The starting design was a 71-residue minibinder that laid its first helix against a largely helical surface of 7,8-dihydroneopterin aldolase from Chitinophagaceae.

Target sequence: MRSHFRISLEGLLFHAPHGVYEGEALTGNGFEVDVFLDMDAGVPVSGLEDTVNYVQAYELIRSIMDGRQALLETLCQQIATALEGSFSGLQRLEIRIRKRTPAIPSFSGSVGVALVKSYDA

Starting binder: SNLNPEDENDERIFLALAMVKPLRAAHPGGMSEAEIERALARIRRFLRRQGMSDEDTERVIEHLRRMLRAQ

Modelled complex:
Amino acid sequence: MRSHFRISLEGLLFHAPHGVYEGEALTGNGFEVDVFLDMDAGVPVSGLEDTVNYVQAYELIRSIMDGRQALLETLCQQIATALEGSFSGLQRLEIRIRKRTPAIPSFSGSVGVALVKSYDA
Amino acid sequence: SNLNPEDENDERIFLALAMVKPLRAAHPGGMSEAEIERALARIRRFLRRQGMSDEDTERVIEHLRRMLRAQ
Repeated sequence: MRSHFRISLEGLLFHAPHGVYEGEALTGNGFEVDVFLDMDAGVPVSGLEDTVNYVQAYELIRSIMDGRQALLETLCQQIATALEGSFSGLQRLEIRIRKRTPAIPSFSGSVGVALVKSYDA
Repeated sequence: SNLNPEDENDERIFLALAMVKPLRAAHPGGMSEAEIERALARIRRFLRRQGMSDEDTERVIEHLRRMLRAQ
């Protein structure tokens, strides 16, 4: 029987030229990112090295979001891959990326992608 | 998707940089040699799991070492 901590970074804001629409590459867009990391709570946390440093996680996400133009699905995969390599004990990862101002006439919401990964042990 | 191995290494290096850059922010006074080597061991394992050759991995690791020491 296992307990999990969910570490969340929610509402992270970026301005970047991502997406498939060429106009987005020239002017950029606002993006909102949520990341949820489910970590095994059965392993003792005795210091900062034994837990997720959310500053480290944020800067990692920022580096990827500030990088080369990519599809939102690709950005999710890149963030997931880098987080997997940075933190041990990861049991589930969820990444959501939303365009804040999609180029859709009369649209009053957001569009986005979510990636969910589970790491069974 | 492009099957060019050089393109695959470019993404691996980009992700390795994204993993390394936050470490500088977490150590504003600089990293000790022990801290640097622990971080590089993690990056080495990551790059090898991503399929990078031993030769290319060590080339990248040496570059990252210089980067982390330059703080």

Every structure here was predicted, and every effect on binding was a computational judgment of the modelled interface, with nothing measured.

Along the binder's first helix, Phe14 rested against target Ser63, Ile64 and Gly67, Leu15 against target Ile64 and Gln78, and Ala18 against that same Ile64. Binder Met19 reached target Ala82 and Gly85, while binder Pro22 met target Gln56, Glu59 and Leu60. From the second helix, Arg42 lay against target Gly85 and Ser86, and Phe46 against target Thr81. All mutations were in the binder, and each candidate was built from the running best and compared with it.

The first candidate, Ile43Thr + Gln50Asn, was predicted to be strongly affinity-enhancing. Both positions lay in the second helix. Residue 43 had no lasting target contact before or after, and shortening residue 50 removed only a faint touch with target Thr81, so local contacts did not explain the gain. Elsewhere, binder Leu23 and Ala26 settled against target Gln56, the Ala26 backbone hydrogen-bonded to target Asn53, and binder Arg42 loosened from target Ser86. The pair may have adjusted how the first helix sat, and both mutations were carried forward.

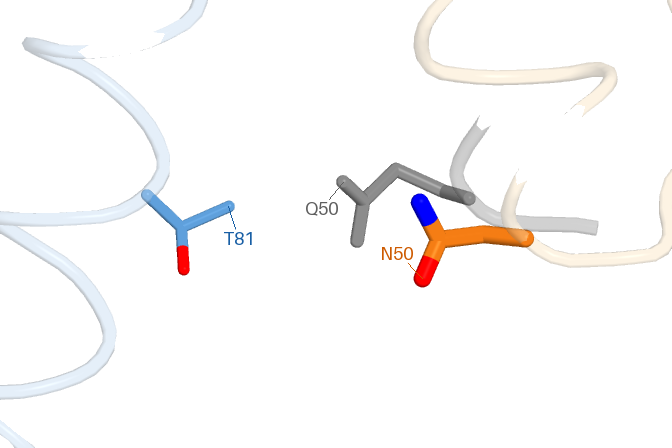
Gln50Asn beside target Thr81, with the old side chain in gray, the new one in orange and target residues in blue. Only one of the repeated predictions is pictured each time, with dashes for its possible hydrogen bonds; the text counts only contacts that most of the models share.

I'd call Asn9Ser + Met19Leu a heavy loser for predicted binding. Binder Asn9, in a loop, had grazed target Arg68, and Met19 had covered target Ala82 and Gly85. The candidate could not be placed reliably on the target, leaving no new contacts to inspect and no way to divide the blame.

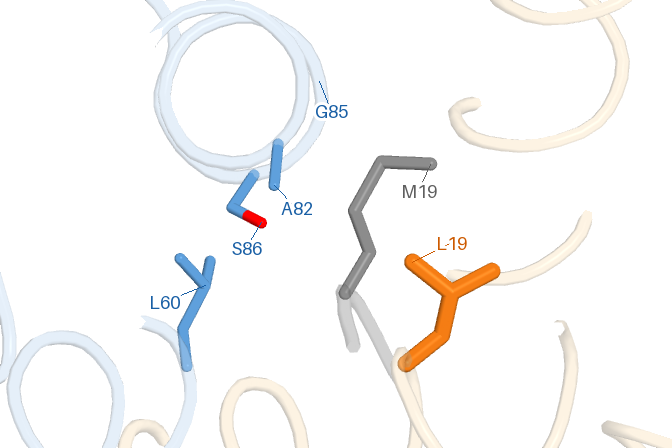
Met19Leu overlaid on the earlier pose, with target Leu60, Ala82, Gly85 and Ser86.

Introduced into the binder, Leu15Lys + Ala26Glu gave a predicted affinity that was severely compromised. Leu15 had nestled among target Ile64, Gln78 and Thr81, while Ala26 had engaged target Asn53 and Gln56. No dependable binding mode emerged. Burying a charge costs the water around it, a penalty that might have applied at either site.

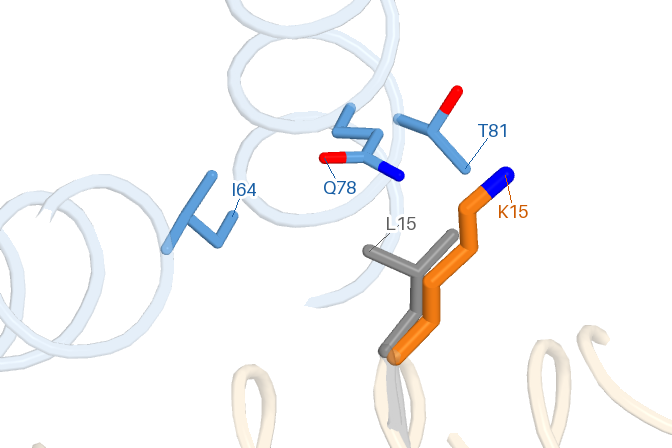
Leu15Lys overlaid on the earlier pose, with target Ile64, Gln78 and Thr81.

The computed annotation for Phe46Ala was strongly affinity-reducing. The ring had leaned on target Thr81, whereas the alanine met target Glu84 in a shifted pose. The backbones of binder Asn9 and Pro22 gained hydrogen bonds to target Arg68 and Gln56, and binder Arg42 moved against target Gly85. However, binder Leu15 and Ala18 lost target Ile64, and binder Leu23 lost target Gln56. The ring therefore seemed to help position the neighbouring helix, a role the new contacts did not replace.

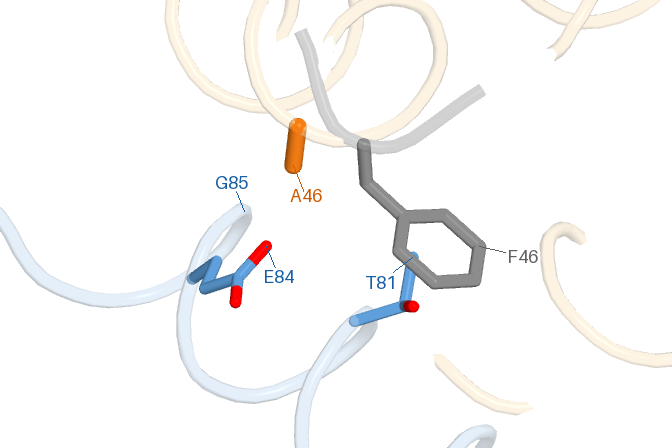
Phe46Ala with target Thr81, Glu84 and Gly85, the old binder overlaid on the new pose.

I'd call Phe14Leu + Arg42Gly a loser by a wide margin for modelled binding. Phe14 had covered target Ile64 and Gly67, while Arg42 had only skimmed target Gly85, Ser86 and Ser88. The new placement was uncertain. Leucine offers less surface than phenylalanine and glycine tends to loosen a helix, so either could have contributed.

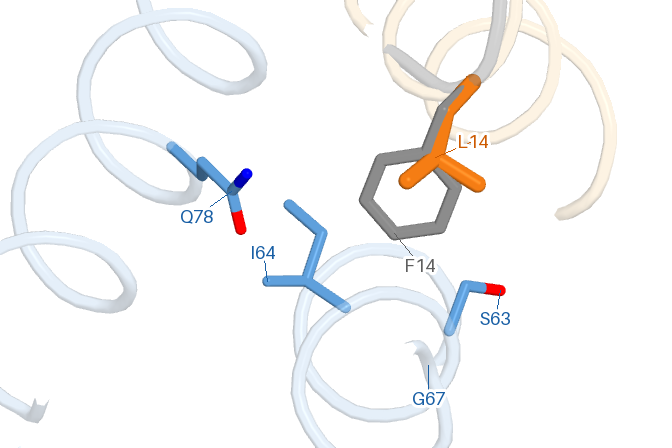
Phe14Leu overlaid on the earlier pose, with target Ser63, Ile64, Gly67 and Gln78.

With Ala18Val + Phe46Asn in the binder, expected affinity fell steeply. Ala18 had sat against target Ile64 and Phe46 against target Thr81, and no trustworthy arrangement replaced theirs. Losing the ring had already been costly on its own, so any added harm from the bulkier valine remained unknown.

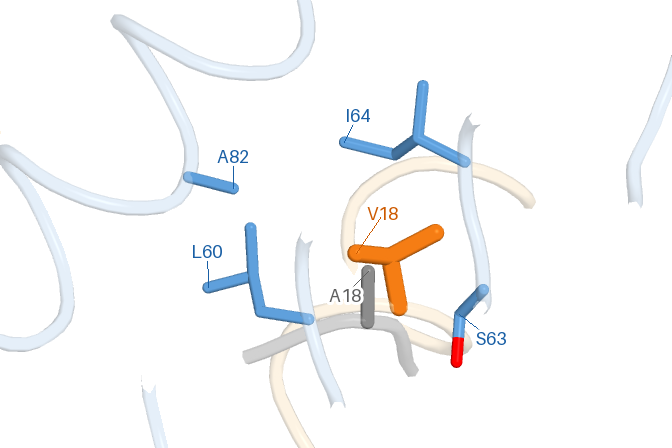
Ala18Val with target Leu60, Ser63, Ile64 and Ala82.

For Met19Ile + Pro22Gly, the prediction was affinity-enhancing. Isoleucine kept methionine's contacts with target Ala82 and Gly85 using a less flexible nonpolar side chain. Glycine only brushed target Gln56, Glu59 and Leu60, where proline had pressed against them. Binder Ala25 gained contact with target Glu59, although binder Ala26 lost its hydrogen bond to target Asn53. Removing proline may have let the helix settle differently, but neither mutation was tested alone. Both entered the running best.

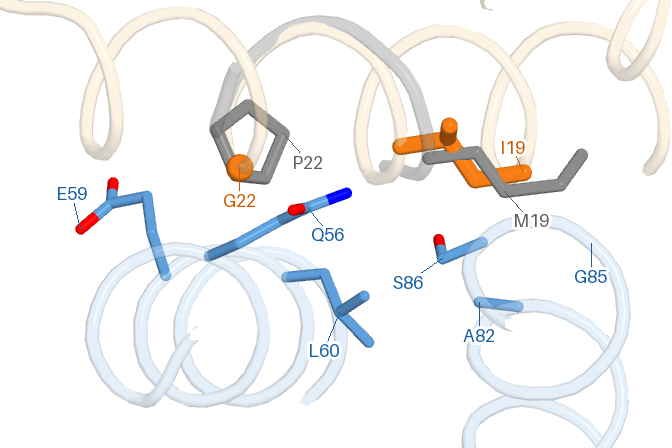
Met19Ile + Pro22Gly with target Gln56, Glu59, Leu60, Ala82, Gly85 and Ser86.

I'd count Phe14Leu + Arg42Tyr as a major loss for predicted binding. The candidate altered Phe14's seat on target Ile64 and Gly67 and Arg42's glancing approach near target Gly85, and it had no well-defined pose. Two different replacements at 42 had now fared badly alongside Leu14, which cast suspicion on the missing ring without isolating it.

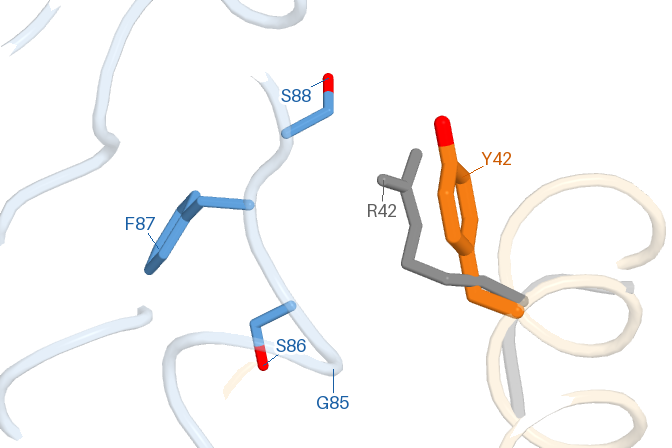
Arg42Tyr overlaid on the earlier pose, with target Gly85, Ser86, Phe87 and Ser88.

Introduced alone, Leu15Thr left the computed affinity greatly weakened. Leucine had spanned target Ile64, Gln78 and Thr81, and with threonine the binder could not be positioned with any certainty. A shorter, partly polar side chain probably could not fill that space, and threonine is also less comfortable in a helix.

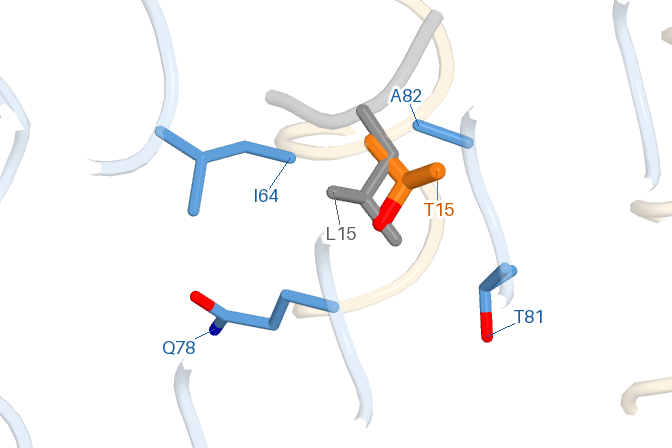
Leu15Thr with target Ile64, Gln78, Thr81 and Ala82.

The computed annotation for Leu23Asp was affinity-enhancing. Leucine had simply rested against target Gln56, whereas aspartate formed a hydrogen bond with it. A carboxylate is a good acceptor for a glutamine amide, and this match apparently outweighed the loss of binder Ala26's contact with target Gln56 and of a salt bridge from binder Arg38 to target Glu49. Asp23 was carried forward.

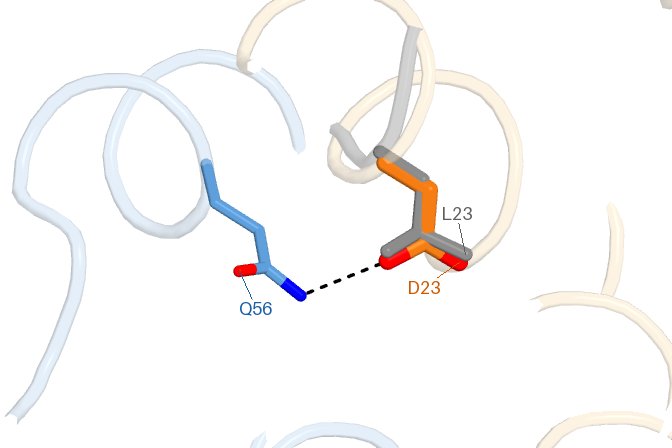
Leu23Asp beside target Gln56.

I'd call Phe14Arg + Asp23Ala a loser for expected binding. Arginine left the ring's place on target Ile64 and Gly67 and made only passing contact with target Gln69 and Gln78. Alanine stayed near target Gln56 but could not keep the hydrogen bond. A nonpolar contact and a polar one disappeared together, so their shares could not be separated.

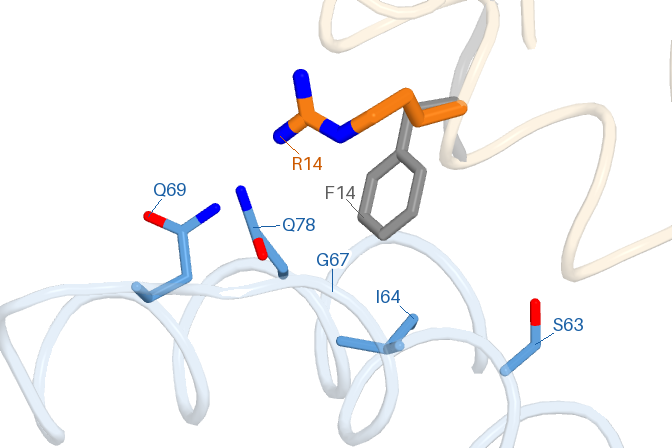
Phe14Arg with target Ser63, Ile64, Gly67, Gln69 and Gln78.

Introduced into the binder, Glu8Asp + Phe14Trp gave a much poorer modelled affinity. Loop residue 8 went from no sustained contact to a light touch on target Arg68. Tryptophan kept target Ile64 but traded target Gly67 for Gln78, and binder Glu11 lost its hydrogen bond to that glutamine. The larger ring may have intruded on this polar pairing, though it was not tested alone.

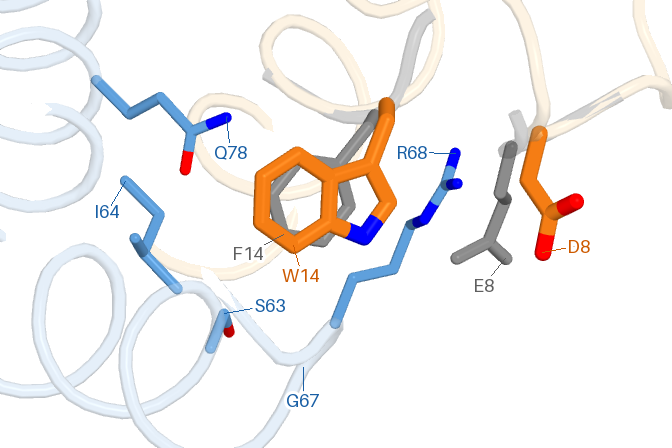
Glu8Asp + Phe14Trp with target Ser63, Ile64, Gly67, Arg68 and Gln78.

The prediction for Glu11Phe + Asp23Pro was sharply affinity-reducing. The two acids had hydrogen-bonded to target Gln78 and Gln56, respectively, and the candidate lacked a credible pose. Neither new side chain can make those bonds, and proline may also have distorted the first helix.

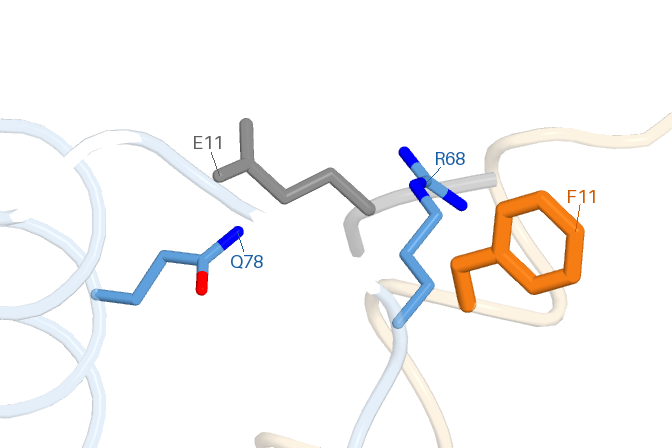
Glu11Phe overlaid on the earlier pose, with target Arg68 and Gln78.

I'd judge Glu11Asn + Gly22Tyr a serious loser for computed binding. Glu11 had bonded to target Gln78, and Gly22 had lain lightly over target Gln56, Glu59 and Leu60. The new complex was too uncertain to read. Asparagine might have fallen short of its partner, or tyrosine might have found too little room.

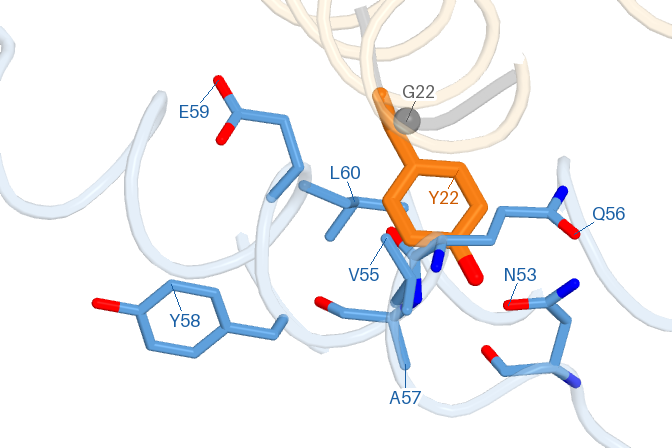
Gly22Tyr overlaid on the earlier pose, with target residues including Asn53, Gln56, Glu59 and Leu60.

Placed in the binder, Gly22Lys badly compromised the predicted affinity. Lysine made fuller contact with target Gln56 and Leu60 than glycine had, and binder Ala26 regained target Gln56. Yet binder Ala18 lost target Ile64, and binder Asp23 lost its hydrogen bond to target Gln56. The long side chain appeared to gain local contact by displacing more useful interactions.

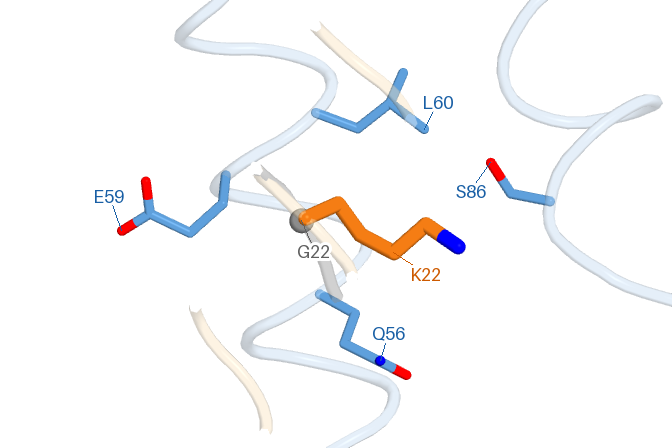
Gly22Lys with target Gln56, Glu59, Leu60 and Ser86.

Leu15Gln was computed to be strongly affinity-reducing. Glutamine stayed against target Thr81 and hydrogen-bonded to the backbone of target Gln78, but gave up leucine's snug fit against target Ile64 and Gln78. As with threonine, the likely problem was lost nonpolar contact, for which a new hydrogen bond did not compensate.

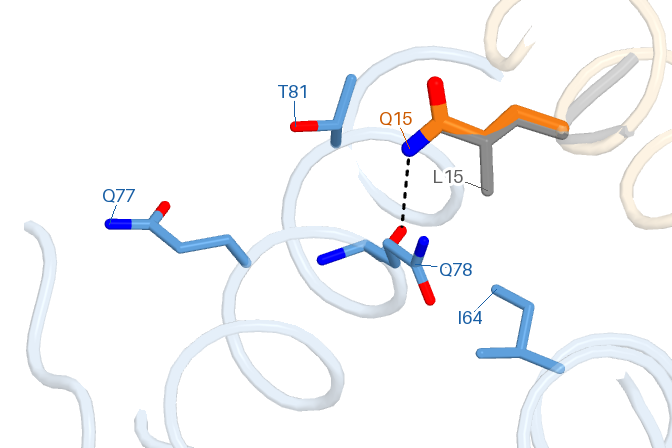
Leu15Gln with target Ile64, Gln77, Gln78 and Thr81.

I'd call Ile19Ser + Ala26Leu a large setback for predicted binding. Ile19 had covered target Ala82 and Gly85, while Ala26 had only grazed target Asn53, Val55 and Gln56. No reliable placement was found. Serine may have left the first patch uncovered, or leucine may have crowded the second.

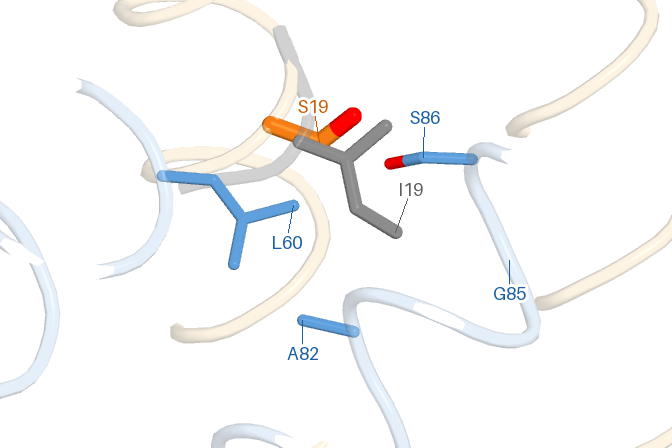
Ile19Ser overlaid on the earlier pose, with target Leu60, Ala82, Gly85 and Ser86.

Introduced by itself, Gly22Tyr gave a far lower expected affinity. Glycine's light approach to target Gln56, Glu59 and Leu60 again gave way to an unresolved pose, so tyrosine did harm even with binder Glu11 intact. Together with the lysine result, this suggested little room for a large side chain there.

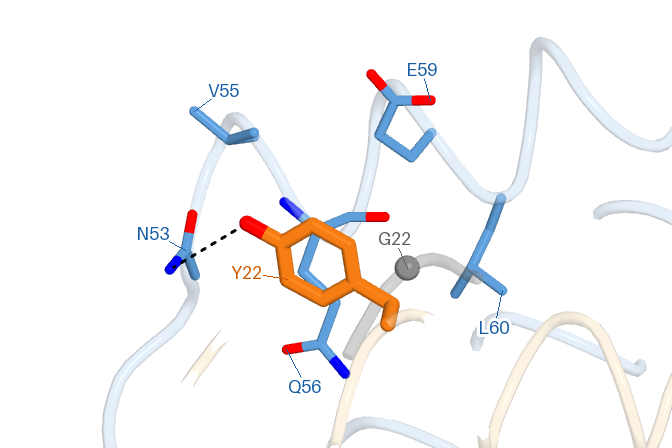
Gly22Tyr with target Asn53, Val55, Gln56, Glu59 and Leu60.

The best design overall carried Met19Ile + Pro22Gly + Leu23Asp + Ile43Thr + Gln50Asn. It was predicted to bind far better than the starting design, and its interface was modelled with confidence.

Final binder: SNLNPEDENDERIFLALAIVKGDRAAHPGGMSEAEIERALARTRRFLRRNGMSDEDTERVIEHLRRMLRAQ

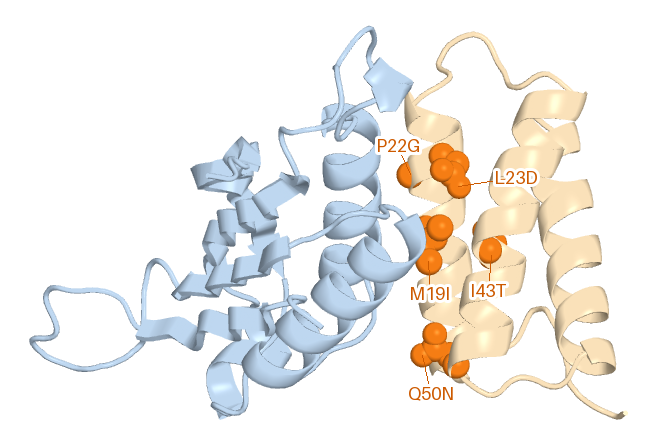
The whole final complex, with the target in pale blue, the binder in pale orange and side chains that differ from the start as orange spheres.

Against this target, the predictions favored a helix with a closely fitted nonpolar centre. Binder Phe14, Leu15 and Ala18 gathered around target Ile64, binder Ile19 covered target Ala82 and Gly85, and the second helix supplied Phe46 against target Thr81. Single mutations supported leucine at 15 and the large ring at 46, whereas the preferences for phenylalanine at 14, a small residue at 18 and isoleucine at 19 rested on paired changes. Around that centre, hydrogen bonds joined binder Asn9, Glu11 and Asp23 to target Arg68, Gln78 and Gln56, respectively, with the clearest evidence for Asp23, and binder Ala25 lay against target Glu59. Binder Thr43 and Asn50 were favored as a pair despite making no lasting target contact.

The predictions argued against polar or charged residues at binder position 15, bulky ones at 22 and removal of the ring at 46, and no candidate that replaced Phe14 came out ahead. They favored keeping the nonpolar cover on target Ile64 intact, leaving binder position 22 small, and reserving hydrogen-bonding side chains for the rim.